# Side-chain swaps in a minibinder against a UspA domain-containing protein

The target is a UspA domain-containing protein.

Target sequence: MSVAVVHNSSDEGRKALGSALQQARATGTDLVVLHAYSGSPDPSSEAKEADAVEESIRASLSALGESEATWTLAAAQPDPDATTTLLALIEKSGAELLVVGSRHRSAVGKFLMGQSIQRLLLETPVPVLLVKS

Starting binder sequence: MTEKQAYRKFIRIFRKMNGDENIDPADIVVESIYIEEGDEPYVLVYIEYDGGDHVFFWKEPAPHQ

Here is the predicted structure of the unmutated complex.
């Protein structure tokens, strides 16, 4: 079983990464960090973005006291959009749980989350753990 | 789906996803059960736990009307 977490450099993204790591450790499974790139067609921009994402993940893990954690990055350009790409990455990763950070403090469902998160929740084939900041 | 059914299913999924970790029943709140009607009806279930810092979601088919 794999645990997938959507990368986000925010405080809620860091908290979500921590929660995802705890879930993966509890079940002895892999941690996969998911990212949809910005959509730039320039391959050098993608490489720079990939490096920045990995650095952000390492910084978040360091801040959590988890610098020695094992993880992988699964990332792709939007095709046609970020949510569709994230859904494809979830399927490819074999994850059985998706972890997503949210800065919304309300527990109310789809009307307070933004449309891209709503699509992800409605279309993902696995349970979702939403981690609030 | 009733709140009792949602609670029991959440406990099964949680234990499957977290190994042997237990969760305090007092920390679990069935936040909402949303039913979407139509050609492909479905149920969205929202469970809060850990003081509201975590919300667990899942979707499943609903019976046709």
């Amino acid at each position: 079983m794999s645990v997938a977490v959507v990368h986000n450099s925010s405080d809620e993204g860091r908290k979500a990464l921590g929660s995802a790591l705890q879930q993966a450790r509890a079940t002895g499974t892999d941690l996969v960090v998911l990212h949809a790139y910005s959509g730039s067609p320039d391959p050098s921009s993608e490489a720079k973005e990939a490096d920045a994402v990995e650095e952000s993940i390492r910084a978040s893990l360091s801040a959590l006291g988890e610098s020695e954690a094992t993880w992988t990055l699964a990332a792709a350009q939007p095709d046609p959009d970020a949510t569709t790409t994230l859904l494809a990455l979830i399927e490819k990763s074999g994850a059985e749980l998706l972890v997503v950070g949210s800065r919304h403090r309300s527990a109310v469902g789809k009307f307070l989350m933004g449309q891209s998160i709503q699509r992800l929740l409605l279309e993902t084939p696995v349970p979702v753990l939403l981690v609030k900041s | 789906m009733t709140e009792k059914q949602a609670y029991r299913k959440f406990i099964r999924i949680f234990r499957k996803m977290n190994g042997d970790e237990n969760i305090d029943p007092a920390d679990i709140v069935v936040e909402s059960i949303y039913i979407e009607e139509g050609d492909e009806p479905y149920v969205l279930v929202y469970i809060e736990y850990d003081g509201g810092d975590h919300v667990f979601f899942w979707k499943e088919p609903a019976p046709h009307q």

All structures and binding effects here are computed rather than measured, and they may be mistaken.

## 1. Serine in place of Asp53

The predicted outcome of serine in place of the binder's Asp53 is no real change in binding. The salt bridge to target Lys15 gives way to a hydrogen bond to target Arg105, while the backbone hydrogen bond with target Lys132 survives. Gains and losses elsewhere also seem to balance, and the starting design remains the incumbent.

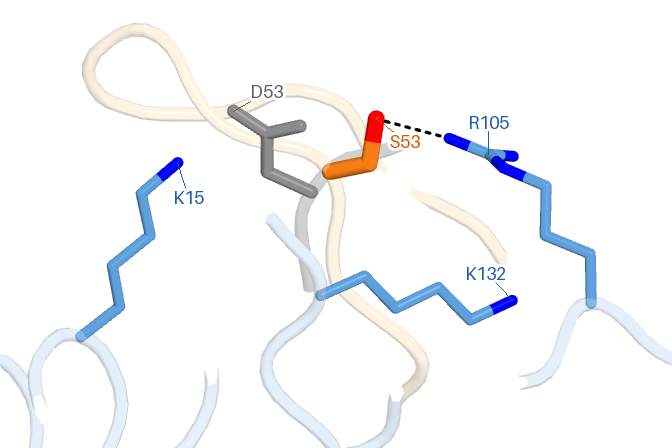
Serine in place of Asp53, with the old side chain gray, the new one orange, and target Lys15, Arg105 and Lys132 blue. Dashes in these pictures mark polar contacts in a single prediction; the discussion ignores those that don't recur across predictions.

## 2. Tryptophan in place of Phe57

Tryptophan in place of Phe57 is predicted to weaken binding. The phenylalanine, on the binder's third strand, lies against target Leu121, Val128 and Leu130. The larger indole may not fit this hydrophobic patch, though the candidate cannot be placed reliably enough to tell.

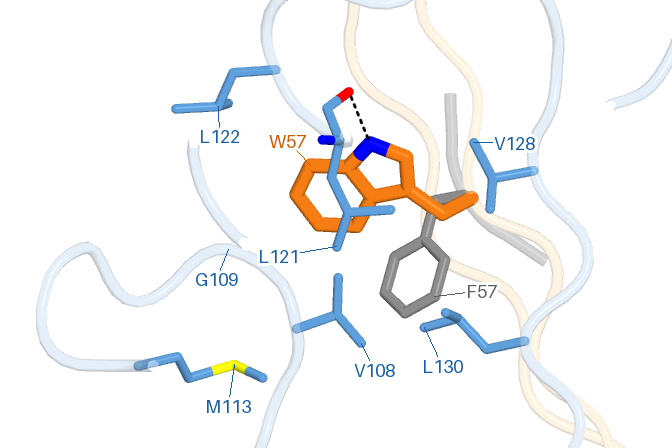
Tryptophan in place of Phe57, near target Leu121, Leu122, Val128 and Leu130.

## 3. Tryptophan in place of Tyr46, isoleucine in place of Asp53

With tryptophan at 46 and isoleucine at 53, predicted affinity decreases. In the incumbent, Tyr46 rests against target Gly109 and Asp53 pairs with target Lys15. The candidate has no dependable bound structure, and neither swap can be blamed alone.

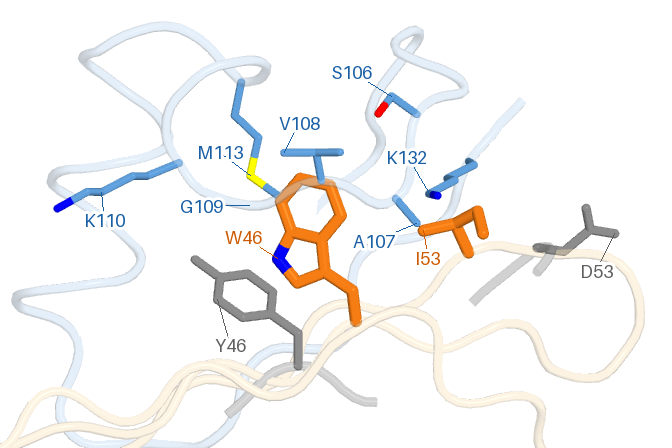
Tryptophan in place of Tyr46 and isoleucine in place of Asp53, laid onto the incumbent's pose near target Gly109, Lys110 and Lys132.

## 4. Tryptophans in place of Glu31 and Tyr49

The candidate with tryptophans at 31 and 49 probably binds less strongly, as modelled. Binder Glu31 only grazes target Ala107 and Val108, while binder Tyr49 meets target Leu129. Where the new rings would sit is uncertain, so the contacts offer no explanation.

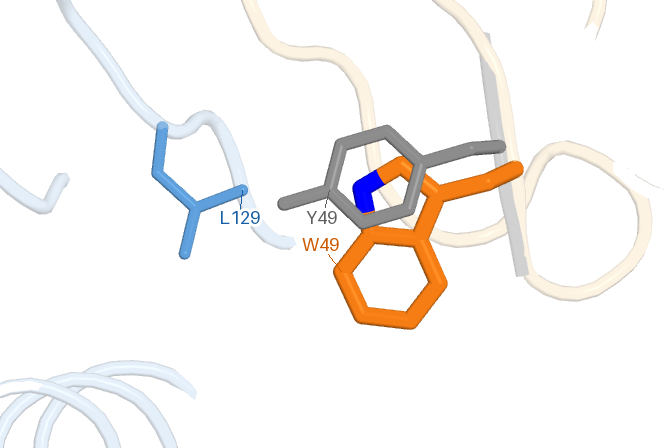
Tryptophan in place of Tyr49, with target Leu129.

## 5. Tyrosine in place of His54

The computed outcome of tyrosine in place of His54 is a large gain in binding. The histidine, on the third strand, hydrogen-bonds to target Ser19 and lies against target Leu129 and Val131. Tyrosine keeps only the hydrophobic contacts, which its larger ring may serve better.

Elsewhere, binder Tyr46 gains a hydrogen bond to the backbone of target Ala107, and binder Phe57 reaches target Leu122. Binder Asp53 leaves target Lys15 and leans on target Lys132, while binder Tyr49 loses target Leu129. This candidate becomes the incumbent.

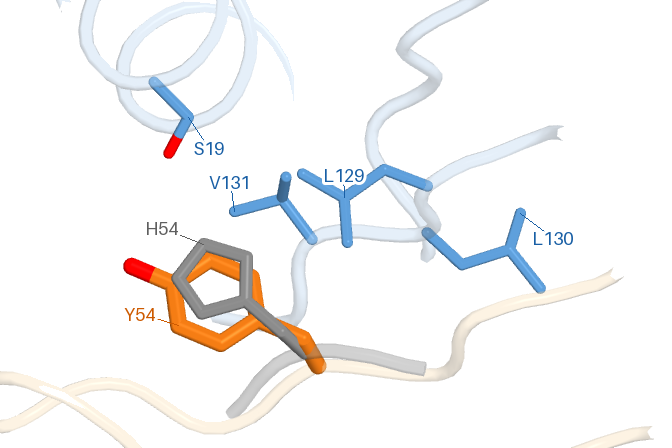
Tyrosine in place of His54, with target Ser19, Leu129 and Val131.

## 6. Glutamine in place of Met17, methionine in place of Val55

Glutamine at 17 and methionine at 55 together are expected to weaken binding greatly. Position 17, in the binder's helix, still touches target Leu97, and position 55 keeps its backbone bond and side-chain contact with target Leu130. The unchanged contacts do not explain the loss, and both swaps are dropped.

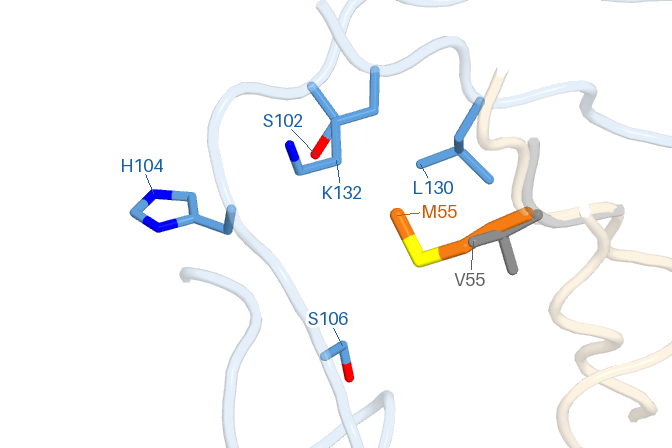
Methionine in place of Val55, near target Leu130 and Lys132.

## 7. Alanine in place of Asn18

With alanine in place of Asn18, modelled affinity falls steeply. In the incumbent, this helix residue only brushes target Gln23, Ala26 and Thr27, although it hydrogen-bonds to Gln23 in the starting design. The amide may matter more than those light contacts suggest, but the candidate yields no trustworthy pose to check.

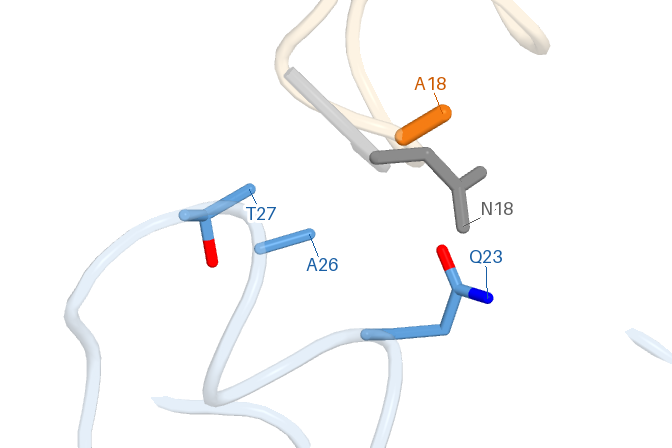
Alanine in place of Asn18, with target Gln23, Ala26 and Thr27.

## 8. Leucine in place of Phe56

The candidate with leucine in place of Phe56 is predicted to bind more strongly. Phenylalanine spreads across target Pro127, Val128 and Leu129, whereas leucine settles against Leu129 alone. A smaller aliphatic side chain may fit more comfortably beside the paired strands, though the contacts alone do not show why. Leu56 joins Tyr54 in the incumbent.

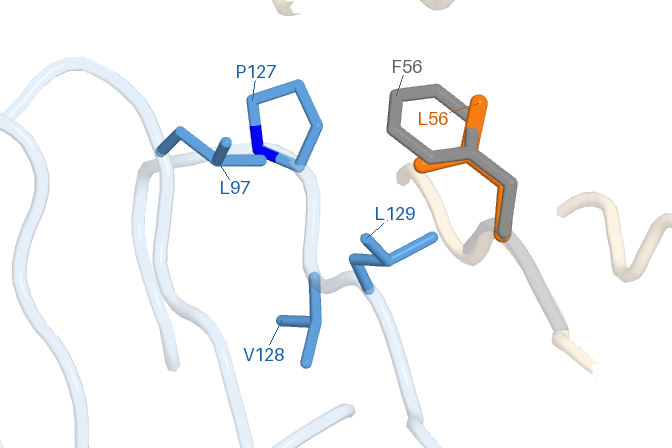
Leucine in place of Phe56, with target Leu97, Pro127, Val128 and Leu129.

## 9. Serine in place of Asp53

On this background, the predicted outcome of serine in place of Asp53 is essentially unchanged binding. Both residues lie against target Lys132 and make the same backbone hydrogen bond with it, so the negative charge looks dispensable. The incumbent keeps its aspartate.

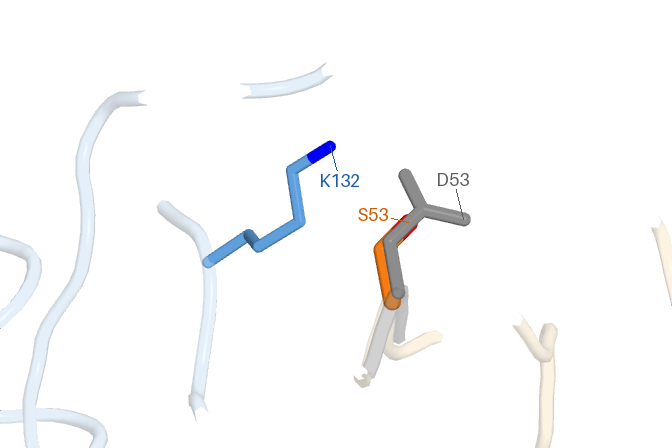
Serine in place of Asp53, with target Lys132.

## 10. Glutamine in place of Met17

Glutamine in place of Met17, on its own, sharply weakens computed binding. Either side chain reaches target Leu97, but a polar amide is presumably a poorer partner for leucine than methionine's thioether. This swap could account for the loss in candidate 6, leaving the effect of methionine at 55 unknown.

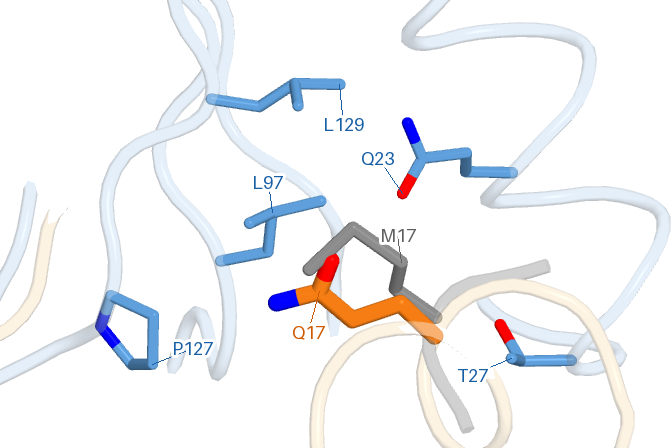
Glutamine in place of Met17, near target Leu97, Pro127 and Leu129.

## 11. Proline in place of Asp53

Expected affinity decreases with proline in place of Asp53. Proline still touches target Lys132, but the backbone hydrogen bond is gone. Its ring removes the amide hydrogen and constrains the chain, which likely disturbs the strand pairing that serine preserves.

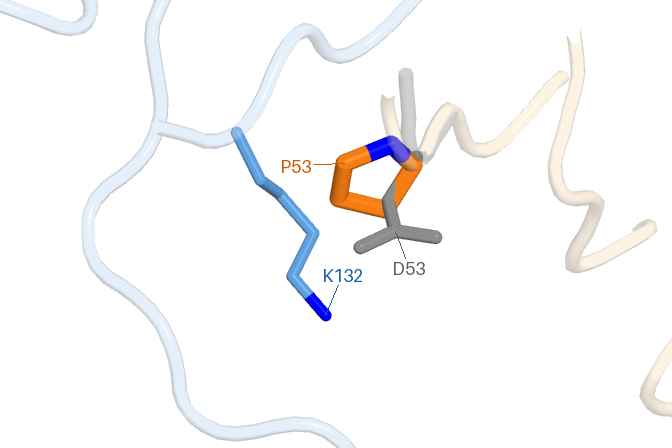
Proline in place of Asp53, with target Lys132.

## 12. Leucine in place of Asn18

The candidate with leucine in place of Asn18 probably binds far less strongly, by the prediction. Like asparagine, leucine skims target Gln23 and Ala26, and it also brushes target Thr27, so the contacts explain little. Since alanine is costly too, the position may need asparagine's polarity or backbone preferences.

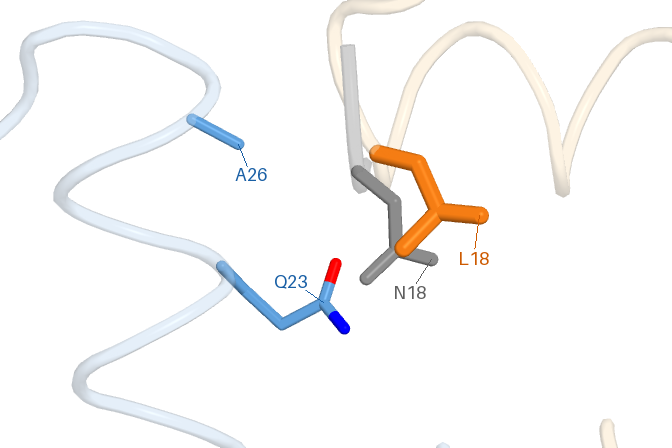
Leucine in place of Asn18, with target Gln23 and Ala26.

## 13. Lysine in place of Phe57, leucine in place of Lys59

The modelled outcome of lysine at 57 with leucine at 59 is a loss of binding. Lys57 retains the contacts with target Leu121 and Val128 and adds a hydrogen bond to the Leu121 backbone, but loses target Leu122. Leu59 cannot make the lysine's hydrogen bonds to the backbone of target Leu122 and Thr124. Either swap could be responsible.

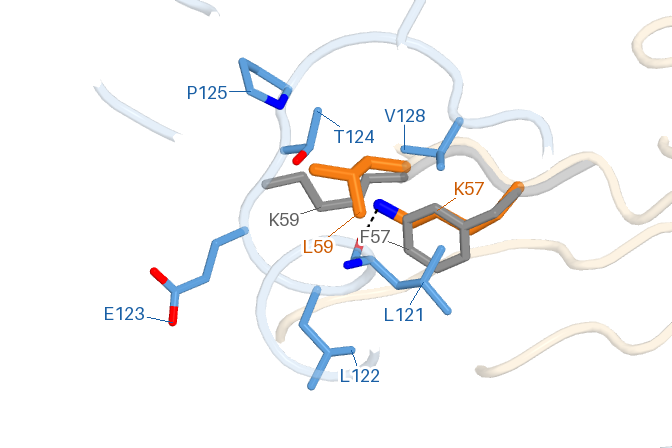
Lysine in place of Phe57 and leucine in place of Lys59, near target Leu121, Leu122, Thr124 and Val128.

## 14. Valine in place of Leu44, leucine in place of Asp53

Valine at 44 and leucine at 53 are predicted to weaken binding greatly. Valine gives up a glancing contact with target Gly109, and Leu53 keeps only the backbone bond with target Lys132. Binder Tyr34 also loses target Gly109, and binder Lys59 its bond to target Thr124. The loosening appears widespread and cannot be assigned to one swap.

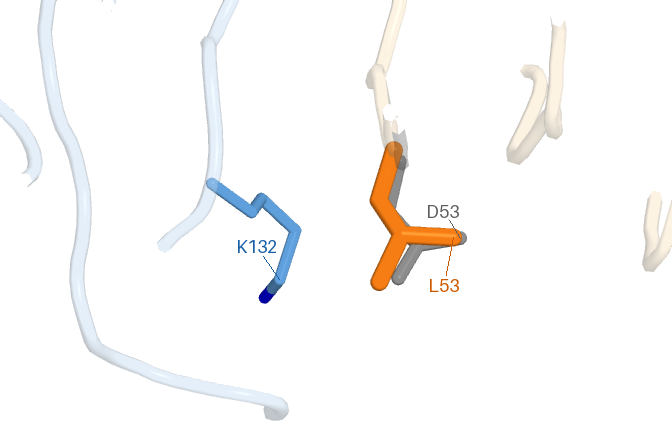
Leucine in place of Asp53, with target Lys132.

## 15. Serine in place of Asp53, valine in place of Phe57

With serine at 53 and valine at 57, computed affinity is maintained. Serine preserves the contacts with target Lys132. Valine keeps the backbone bond with target Val128 but sheds the ring's contacts with target Leu121, Leu122 and Val128, and binder Lys59 loses its bond to target Thr124. Strand pairing, which suits valine, may matter more here than the ring. The incumbent stays.

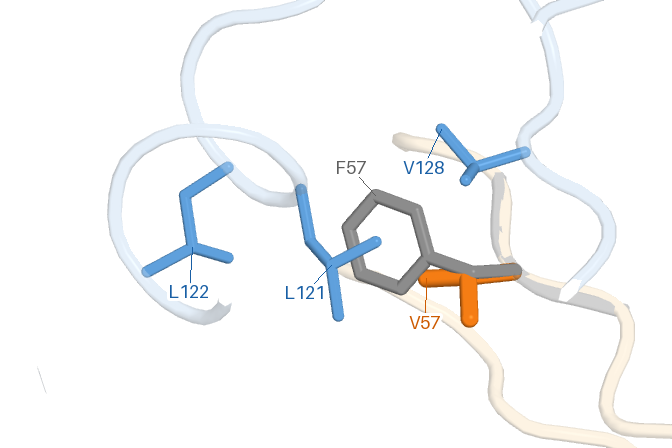
Valine in place of Phe57, with target Leu121, Leu122 and Val128.

## 16. Glutamate in place of Leu44

The candidate with glutamate in place of Leu44 is expected to bind about as strongly as the incumbent. Both side chains make only slight contact with target Gly109, so this second-strand position seems peripheral enough to accept a charge. The swap is not carried forward.

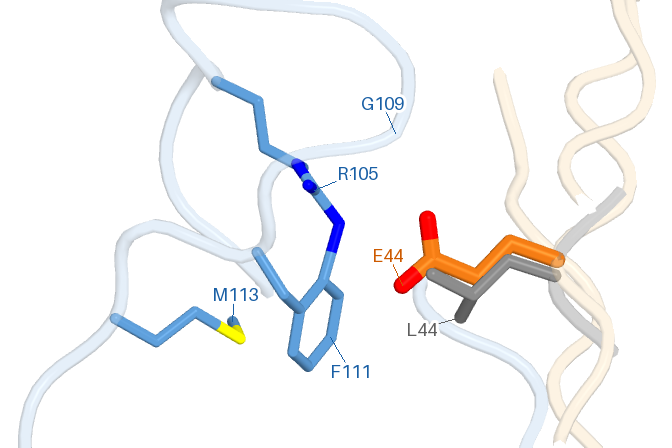
Glutamate in place of Leu44, with target Arg105, Gly109, Phe111 and Met113.

## 17. Aspartate in place of Tyr46, histidine in place of Ile47

The predicted outcome of aspartate at 46 with histidine at 47 is a gain in binding. Tyrosine's contacts with target loop residues Ser106 and Ala107 are exchanged for a salt bridge from Asp46 to target Lys132. His47 just reaches target Leu129, where isoleucine has no consistent contact, and binder Met17 now meets Leu129 too. The charge pair is an attractive explanation, but neither swap is tested alone. Both enter the incumbent.

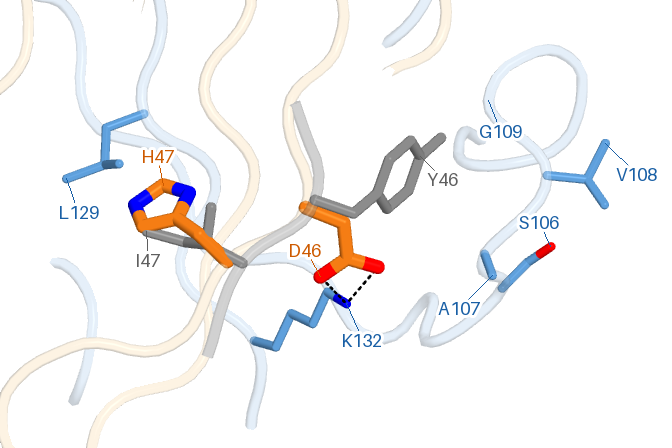
Aspartate in place of Tyr46 and histidine in place of Ile47, near target Ser106, Ala107, Leu129 and Lys132.

## 18. Lysine in place of His47

Lysine in place of His47 greatly weakens modelled binding. Both residues merely graze target Leu129, so the contacts do not account for the drop. A full positive charge may be unwelcome beside that hydrophobic surface, and the histidine stays.

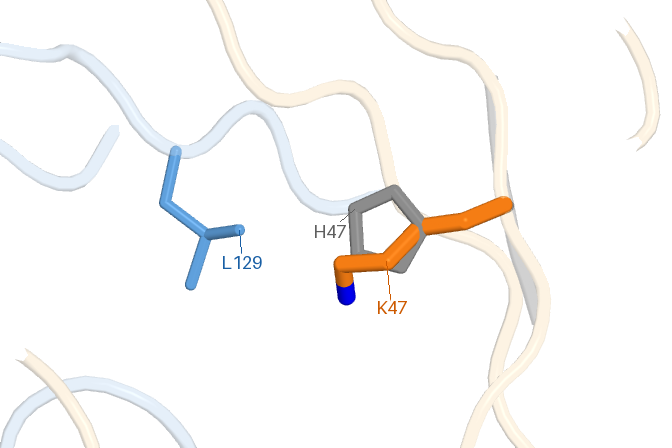
Lysine in place of His47, with target Leu129.

## The final design and what the target favors

The best design is candidate 17, which carries Asp46, His47, Tyr54 and Leu56. It is predicted to bind far better than the start, with a confidently modelled interface.

Final binder sequence: MTEKQAYRKFIRIFRKMNGDENIDPADIVVESIYIEEGDEPYVLVDHEYDGGDYVLFWKEPAPHQ

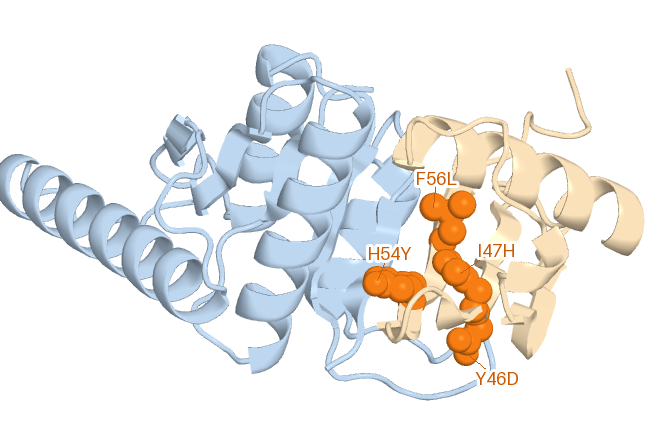
The final complex, with the target pale blue, the binder pale orange, and side chains that differ from the start as orange spheres.

The predictions favor a binder strand whose backbone at 53, 55 and 57 pairs with target Lys132, Leu130 and Val128. Along it, they prefer tyrosine at 54 against target Leu129 and Val131, and leucine over phenylalanine at 56, with valine retained at 55. Position 53 accepts aspartate or serine, and 57 takes phenylalanine or, at least alongside Ser53, valine.

Around that strand, the favored binder has a hydrophobic methionine at 17 against target Leu97, asparagine at 18, and aspartate at 46 facing target Lys132, together with histidine at 47. It retains Lys59, which hydrogen-bonds to the backbone of target Leu122 and Thr124.

The swaps to avoid, on these predictions, are glutamine at 17, alanine or leucine at 18, lysine at 47, proline at 53 and tryptophan at 57. Light contact is a poor guide to tolerance: binder position 44 accepts glutamate, yet the equally glancing positions 18 and 47 give some of the largest computed losses.